# Nanobody mutations against an actinomycete acyl carrier protein

Target, an acyl carrier protein from Actinomycetes: MTQTIDTAAQDRTIATVREALADVLERELPDLGGDARLFDDYGLDSTGVLDLLMRLEEAFDVEFDTEELEMHHFATVRTLADYVAAAASA

Starting nanobody, numbered sequentially along the chain: QWQLVESGGGLVQAGGSLRLSCTASGFAVSSVAMGWYRQTAGNEREWVAFIIFKSFIRYADSVKGRFTISRDNAKNTVYLQMNSLKPEDTAVYYCAAREYRDYSTSWGQGTPVTVSS

The predicted pose of the binder on its target:
Amino acid sequence: MTQTIDTAAQDRTIATVREALADVLERELPDLGGDARLFDDYGLDSTGVLDLLMRLEEAFDVEFDTEELEMHHFATVRTLADYVAAAASA
Amino acid sequence: QWQLVESGGGLVQAGGSLRLSCTASGFAVSSVAMGWYRQTAGNEREWVAFIIFKSFIRYADSVKGRFTISRDNAKNTVYLQMNSLKPEDTAVYYCAAREYRDYSTSWGQGTPVTVSS
């Protein structure tokens, strides 16, 4: 049985990713939900991607597997949050 | 020391193609973020494309669909295939390497590209 706390944890991870993104971009970001696109909707660029990854590694105390990361992981706030949550639980 | 050497620039007619190369020494191009930037006189360098990780690739909107970045780990080289070139693509193109955990960026010397109308 899947617990509802998993959904709440996903929402908190999503919020943390959006907060980290706001810090990287140095501006407040509207809450466009988890399906918001990092590049097209929020304007992330290459320098911001690197800063975002470093900040997320620190926030979740994890090192990402660079051989596993691909473009689709960065499609939306939710896809990145899902990747981060999986990396943190490993 | 990290070193980056660009090549492949030159003069080309609008609509034409060029392939830029960036050969690295002192580190593996697969282990860091590799990118292309371009600069016109009096302006800051503009990001064009980058590749990191297994297959994370991004392009600036102004070149999307026309430029392709790729990496050849055996030659320790990153490429920028530039198709459908426009006069506004005229710039000095720079290769850059960044280790994201330590904020350092290494730059090549640049390779000039001129697209004539």

All structures and binding effects here were computed, and only experiments could confirm them.

## The CDR3 and CDR2 loops

With tyrosine in place of Arg101 in the nanobody's CDR3, predicted binding was weaker than for the starting design, which remained the incumbent. The arginine had formed a salt bridge with target Glu57. Losing that charge pairing may have mattered, but the mutant could not be placed reliably on the target.

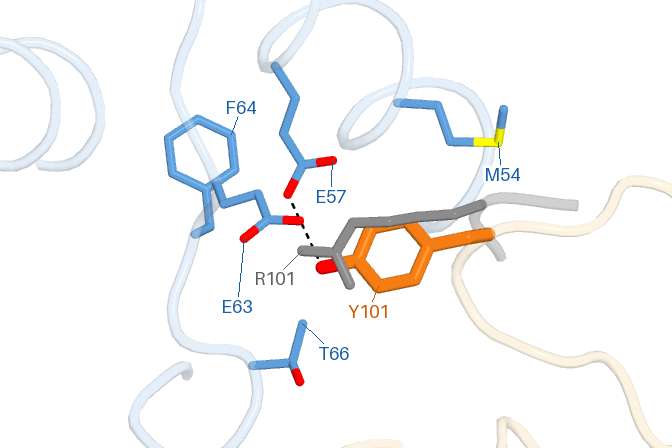
Tyrosine (orange) in place of Arg101 (gray), with target residues in blue, including Glu57 and Glu63. The close-ups each come from a single predicted structure, whose polar contacts are dashed; the text counts only contacts that most of the models share.

Isoleucine in place of Phe56 in CDR2 came out ahead in the prediction and was kept. The phenylalanine had touched target Phe39, Val49, Glu70, Met71 and Phe74; isoleucine gave up Phe39 and Val49 and added Leu69. Meanwhile, binder Ile52 reached target Val49, and binder Phe53 left target Phe74. The smaller, branched side chain may have fitted this largely hydrophobic patch more comfortably.

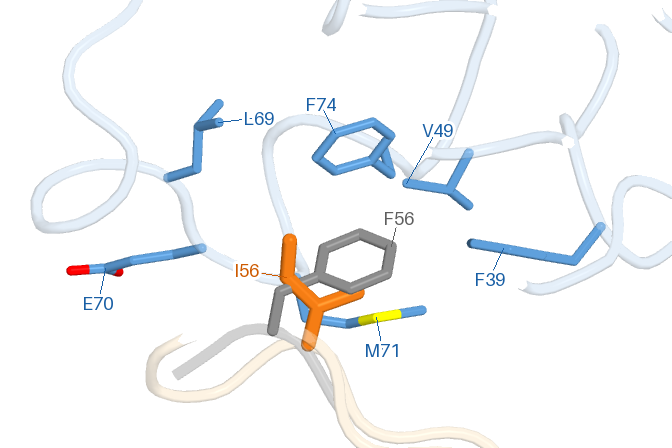
Isoleucine in place of Phe56, with target Phe39, Val49, Leu69, Glu70, Met71 and Phe74.

Serine in place of Glu99 and leucine in place of Tyr103, both in CDR3, raised computed binding and were carried forward. Tyr103 had rested only on target Met54, whereas leucine also reached Leu50 and Asp51. Position 99 merely grazed target Leu50 either way. Binder Arg98 exchanged its contact with target Leu50 and its salt bridge to Asp51 for a hydrogen bond to Ser46. Leucine's broader packing was a plausible cause, but so was removing a negative charge near an acidic target.

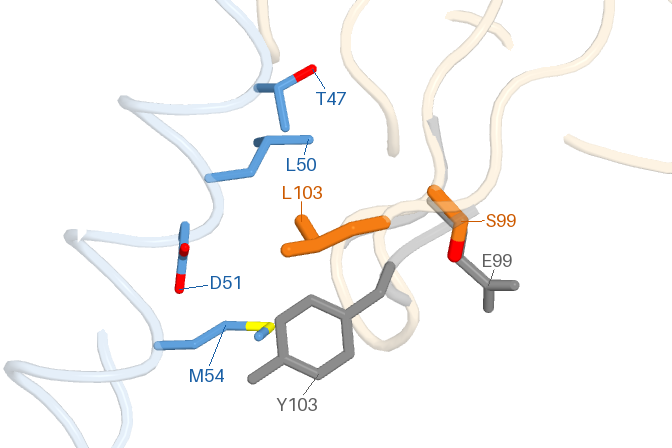
Serine in place of Glu99 and leucine in place of Tyr103, with target Thr47, Leu50, Asp51 and Met54.

## Around target Phe39 and Asp40

Asparagine in place of Arg58 in CDR2 lowered predicted affinity. Arginine had lain against target Phe39 and Met71 while forming a salt bridge with Asp40. The shorter, neutral asparagine kept only Phe39. Gains elsewhere, including a salt bridge from binder Lys54 to target Glu70, apparently did not compensate.

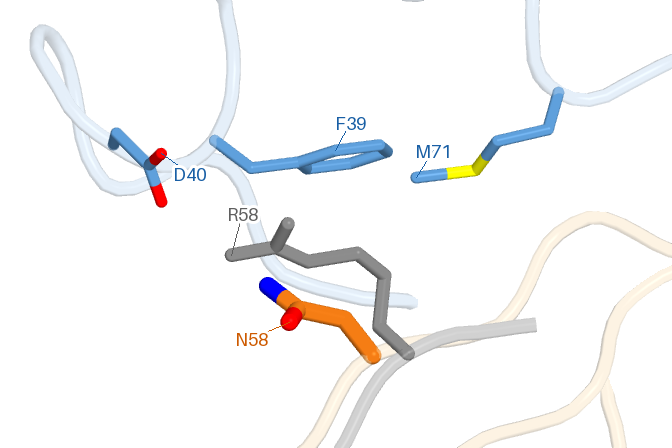
Asparagine in place of Arg58, with target Phe39, Asp40 and Met71.

A CDR2 mutant with tyrosine in place of Ile52 and phenylalanine in place of Arg58 came out far behind in the prediction. Ile52 had sat against target Ser46 and Val49, where a tyrosine might have been too bulky, and phenylalanine had no charge to offer target Asp40. No dependable binding arrangement emerged, and neither mutation could be singled out.

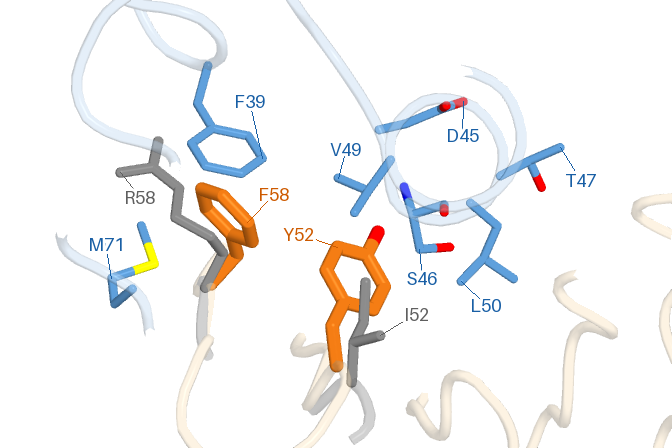
Tyrosine in place of Ile52 and phenylalanine in place of Arg58, overlaid on the incumbent's pose, with target Phe39, Ser46, Val49 and Met71.

Glutamine in place of Arg58, together with lysine in place of Ser99, was predicted to destabilize the complex. Glutamine preserved the packing against target Phe39 and Met71 but lost the salt bridge to Asp40, which paired with binder Lys64 instead. Lys99 hardly met the target. The result fitted a preference for positive charge at position 58, although the mutation at 99 could also have contributed.

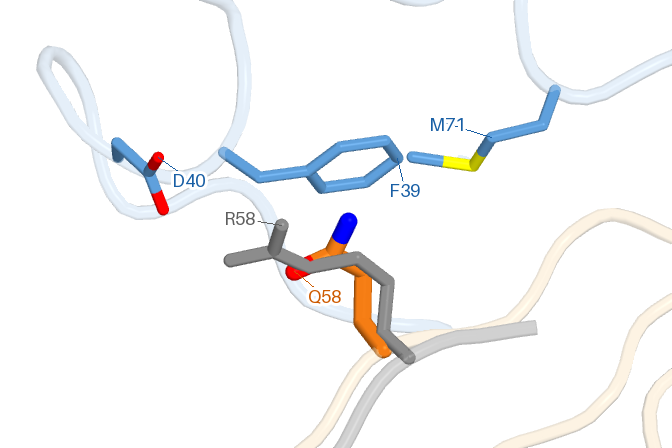
Glutamine in place of Arg58, with target Phe39, Asp40 and Met71.

## The base of CDR3 and the aromatic contacts

Computed binding went up with isoleucine in place of Thr105 in CDR3, and this mutant became the incumbent. Neither side chain made lasting contact with the target. Binder Arg98 regained target Leu50 and lost its hydrogen bond to Ser46, while binder Arg101 lost its salt bridges to target Glu57 and Glu63. These contacts did not explain the gain; an effect on loop shape was one possibility.

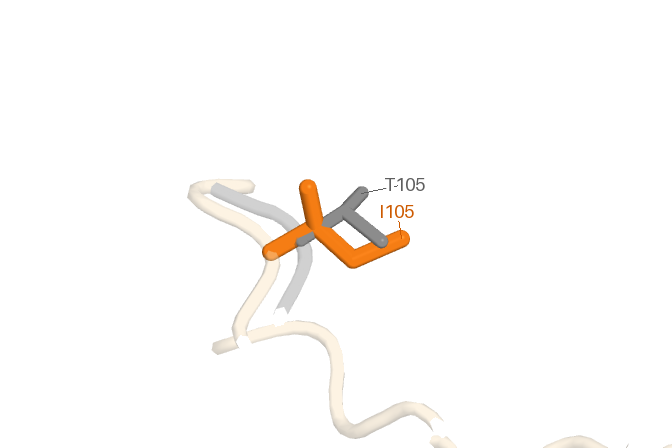
Isoleucine in place of Thr105, with no target residue near enough to draw.

Methionine in place of Phe53 and glutamate in place of Ile56, both in CDR2, made predicted binding much weaker. Phe53 had covered target Leu50, Leu53, Thr66 and Leu69, and Ile56 the adjoining patch. Glutamate probably suited neither the hydrophobic residues there nor target Glu70, but the mutant's placement was uncertain and the two effects could not be separated.

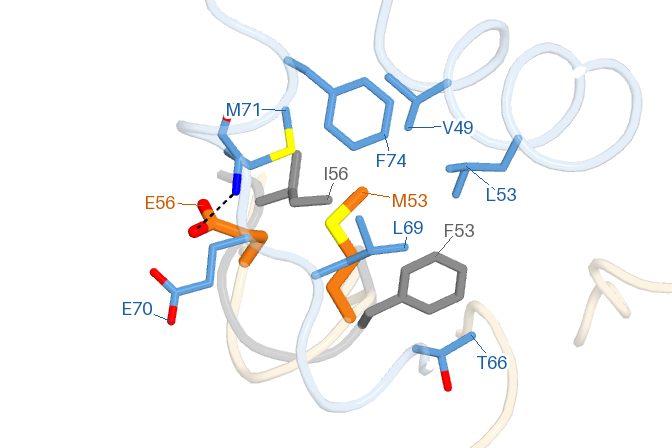
Methionine in place of Phe53 and glutamate in place of Ile56, with target Leu53, Thr66, Leu69, Glu70, Met71 and Phe74.

Glutamate in place of Tyr100 in CDR3 came out behind in the prediction. The tyrosine had spread across target Leu50, Leu53, Met54 and Thr66 and hydrogen-bonded to Glu57. Glutamate retained only Leu50, presumably because it lacked the broad ring and would be repelled by Glu57.

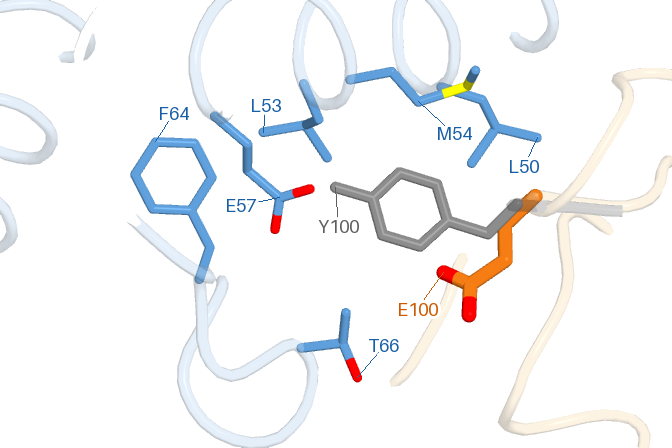
Glutamate in place of Tyr100, with target Leu50, Leu53, Met54, Glu57 and Thr66.

## Near target Thr47 and Glu67

Threonine in place of Arg98 in CDR3 left predicted affinity about the same, and the incumbent stayed. Threonine still touched target Thr47 and Leu50, but lacked arginine's hydrogen bond to Thr47, which therefore seemed to contribute little.

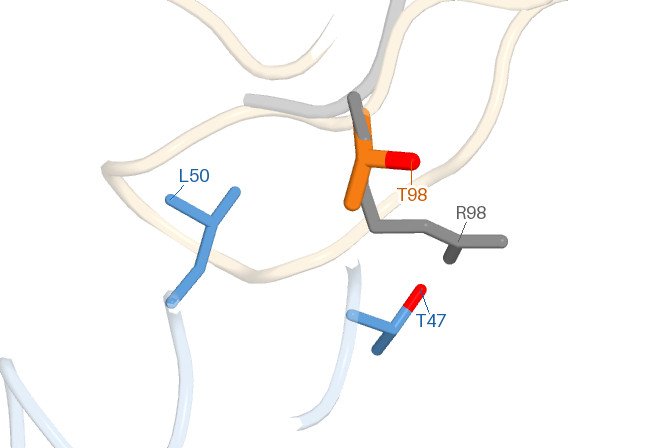
Threonine in place of Arg98, with target Thr47 and Leu50.

Proline in place of Lys54 in CDR2 was predicted to destabilize the complex greatly. Lysine had only brushed target Thr66, Glu67 and Leu69. Proline settled against Glu67, while binder Tyr100 lost target Thr66. Such small shifts hardly accounted for the drop, so proline's rigid backbone, which lacks an amide hydrogen, may have strained the loop.

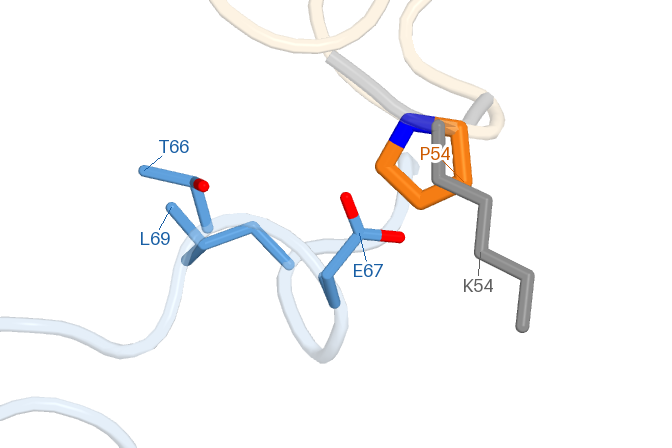
Proline in place of Lys54, with target Thr66, Glu67 and Leu69.

With serine in place of Arg98 and tyrosine in place of Ser99, computed binding went down sharply. Ser98 lost the hydrogen bond and only skimmed target Thr47 and Leu50, while Tyr99 added no real contact. Since threonine had kept that packing and been tolerated, serine may have been too small, though the bulky tyrosine could equally have disturbed CDR3.

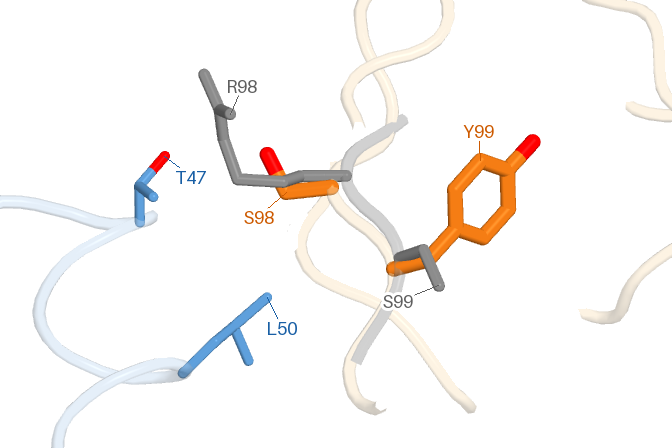
Serine in place of Arg98 and tyrosine in place of Ser99, with target Thr47 and Leu50.

## Across the target's helical face

Predicted affinity was far lower with arginine in place of Ile52 and glutamate in place of Lys54. The mutant's position on the target could not be trusted, so any explanation was tentative. Arginine may have been too long and polar for the site at target Ser46 and Val49, or glutamate may have been repelled by target Glu67.

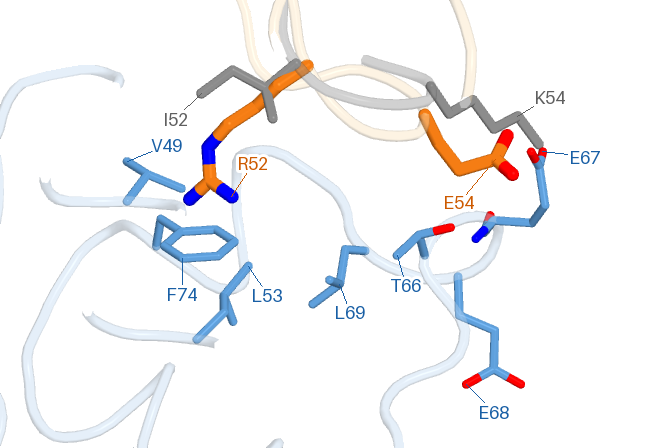
Arginine in place of Ile52 and glutamate in place of Lys54, overlaid on the incumbent's pose, with target Val49, Thr66, Glu67 and Leu69.

Glycine in place of Phe53 fell far behind in the prediction. It lost target Leu50 and Leu53 and scarcely reached Thr66 and Leu69. Binder Ile52 picked up target Leu50, and binder Lys54 gained a backbone hydrogen bond to target Glu67, but these seemed poor substitutes for a buried ring. Glycine may also have loosened the loop.

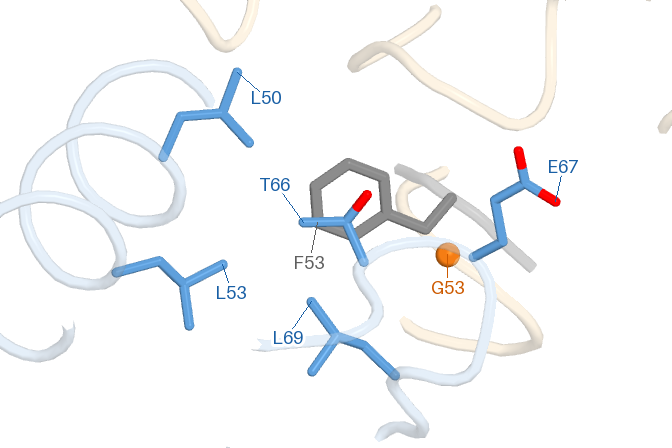
Glycine in place of Phe53, with target Leu50, Leu53, Thr66, Glu67 and Leu69.

Glutamate in place of Arg58, combined with threonine in place of Ser99, gave much weaker predicted binding. Glu58 still lay against target Phe39 and Met71, but the salt bridge was gone and a like charge now sat near Asp40. Thr99 remained marginal to the interface. Repulsion would fit the milder losses with asparagine and glutamine at position 58, although its effect was not isolated.

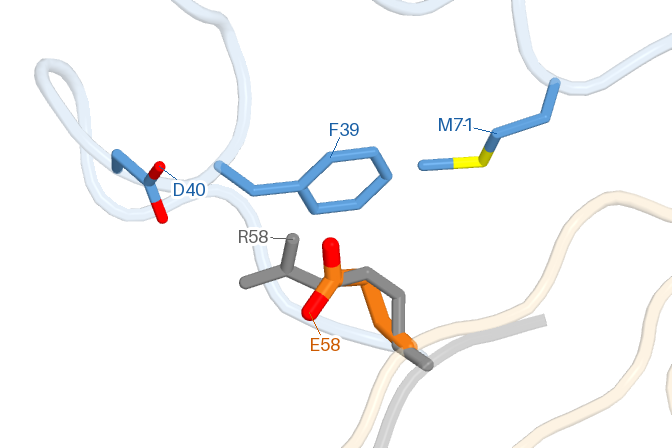
Glutamate in place of Arg58, with target Phe39, Asp40 and Met71.

Tyrosine in place of Leu103, the starting residue at this CDR3 position, sent computed binding down steeply. It kept target Met54 but lost Leu50 and Asp51. Because binder Ser99 was unchanged, this mutant showed that leucine mattered in its own right, probably by fitting the helix more closely than the ring did.

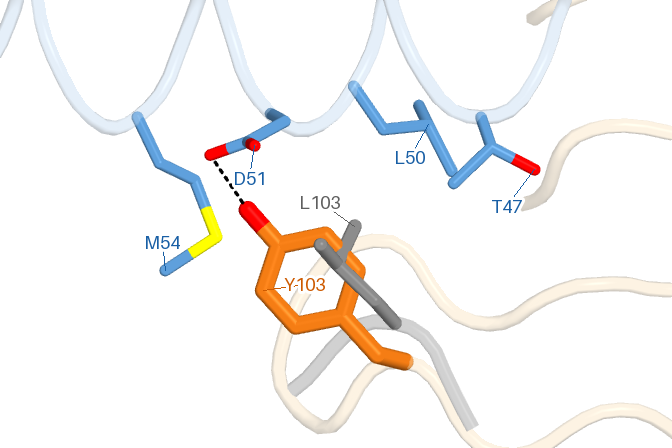
Tyrosine in place of Leu103, with target Thr47, Leu50, Asp51 and Met54.

## The whole interface

The best design carried isoleucine in place of Phe56, serine in place of Glu99, leucine in place of Tyr103 and isoleucine in place of Thr105. Its predicted binding was far stronger than the starting nanobody's, and its interface was modelled with confidence.

Final nanobody: QWQLVESGGGLVQAGGSLRLSCTASGFAVSSVAMGWYRQTAGNEREWVAFIIFKSIIRYADSVKGRFTISRDNAKNTVYLQMNSLKPEDTAVYYCAARSYRDLSISWGQGTPVTVSS

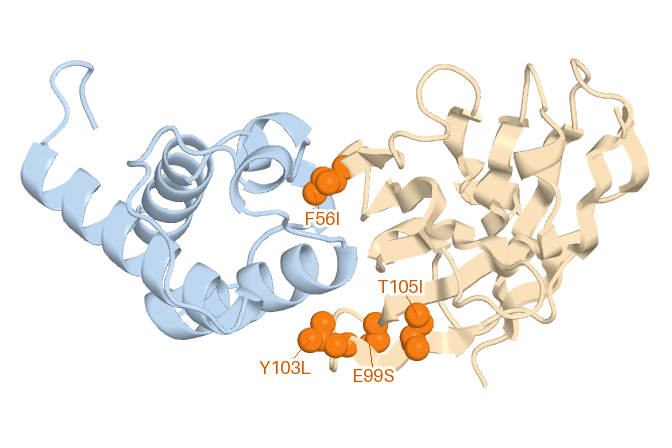
The final complex, with the target in pale blue, the binder in pale orange and the mutated side chains as orange spheres.

The predictions favored hydrophobic coverage of the target from Leu50, Leu53 and Met54 across to Leu69, Met71 and Phe74. On the binder, this meant aromatic rings at Phe53 and Tyr100, the latter also hydrogen-bonding to target Glu57, and branched aliphatic side chains at Ile52, Ile56 and Leu103. Arginine was preferred at position 58, where it combined packing with a salt bridge to target Asp40. Position 98 accepted arginine or threonine, arginine outdid tyrosine at 101 in the starting design, and Ile105 helped without steady target contact.

The predictions disfavored replacing Ile56 or Leu103 with the original aromatics, removing the ring at 53 or 100, and putting proline at 54. They also argued against bulkier residues at 52 and new negative charges facing this acidic surface, though most of that evidence came from paired mutations.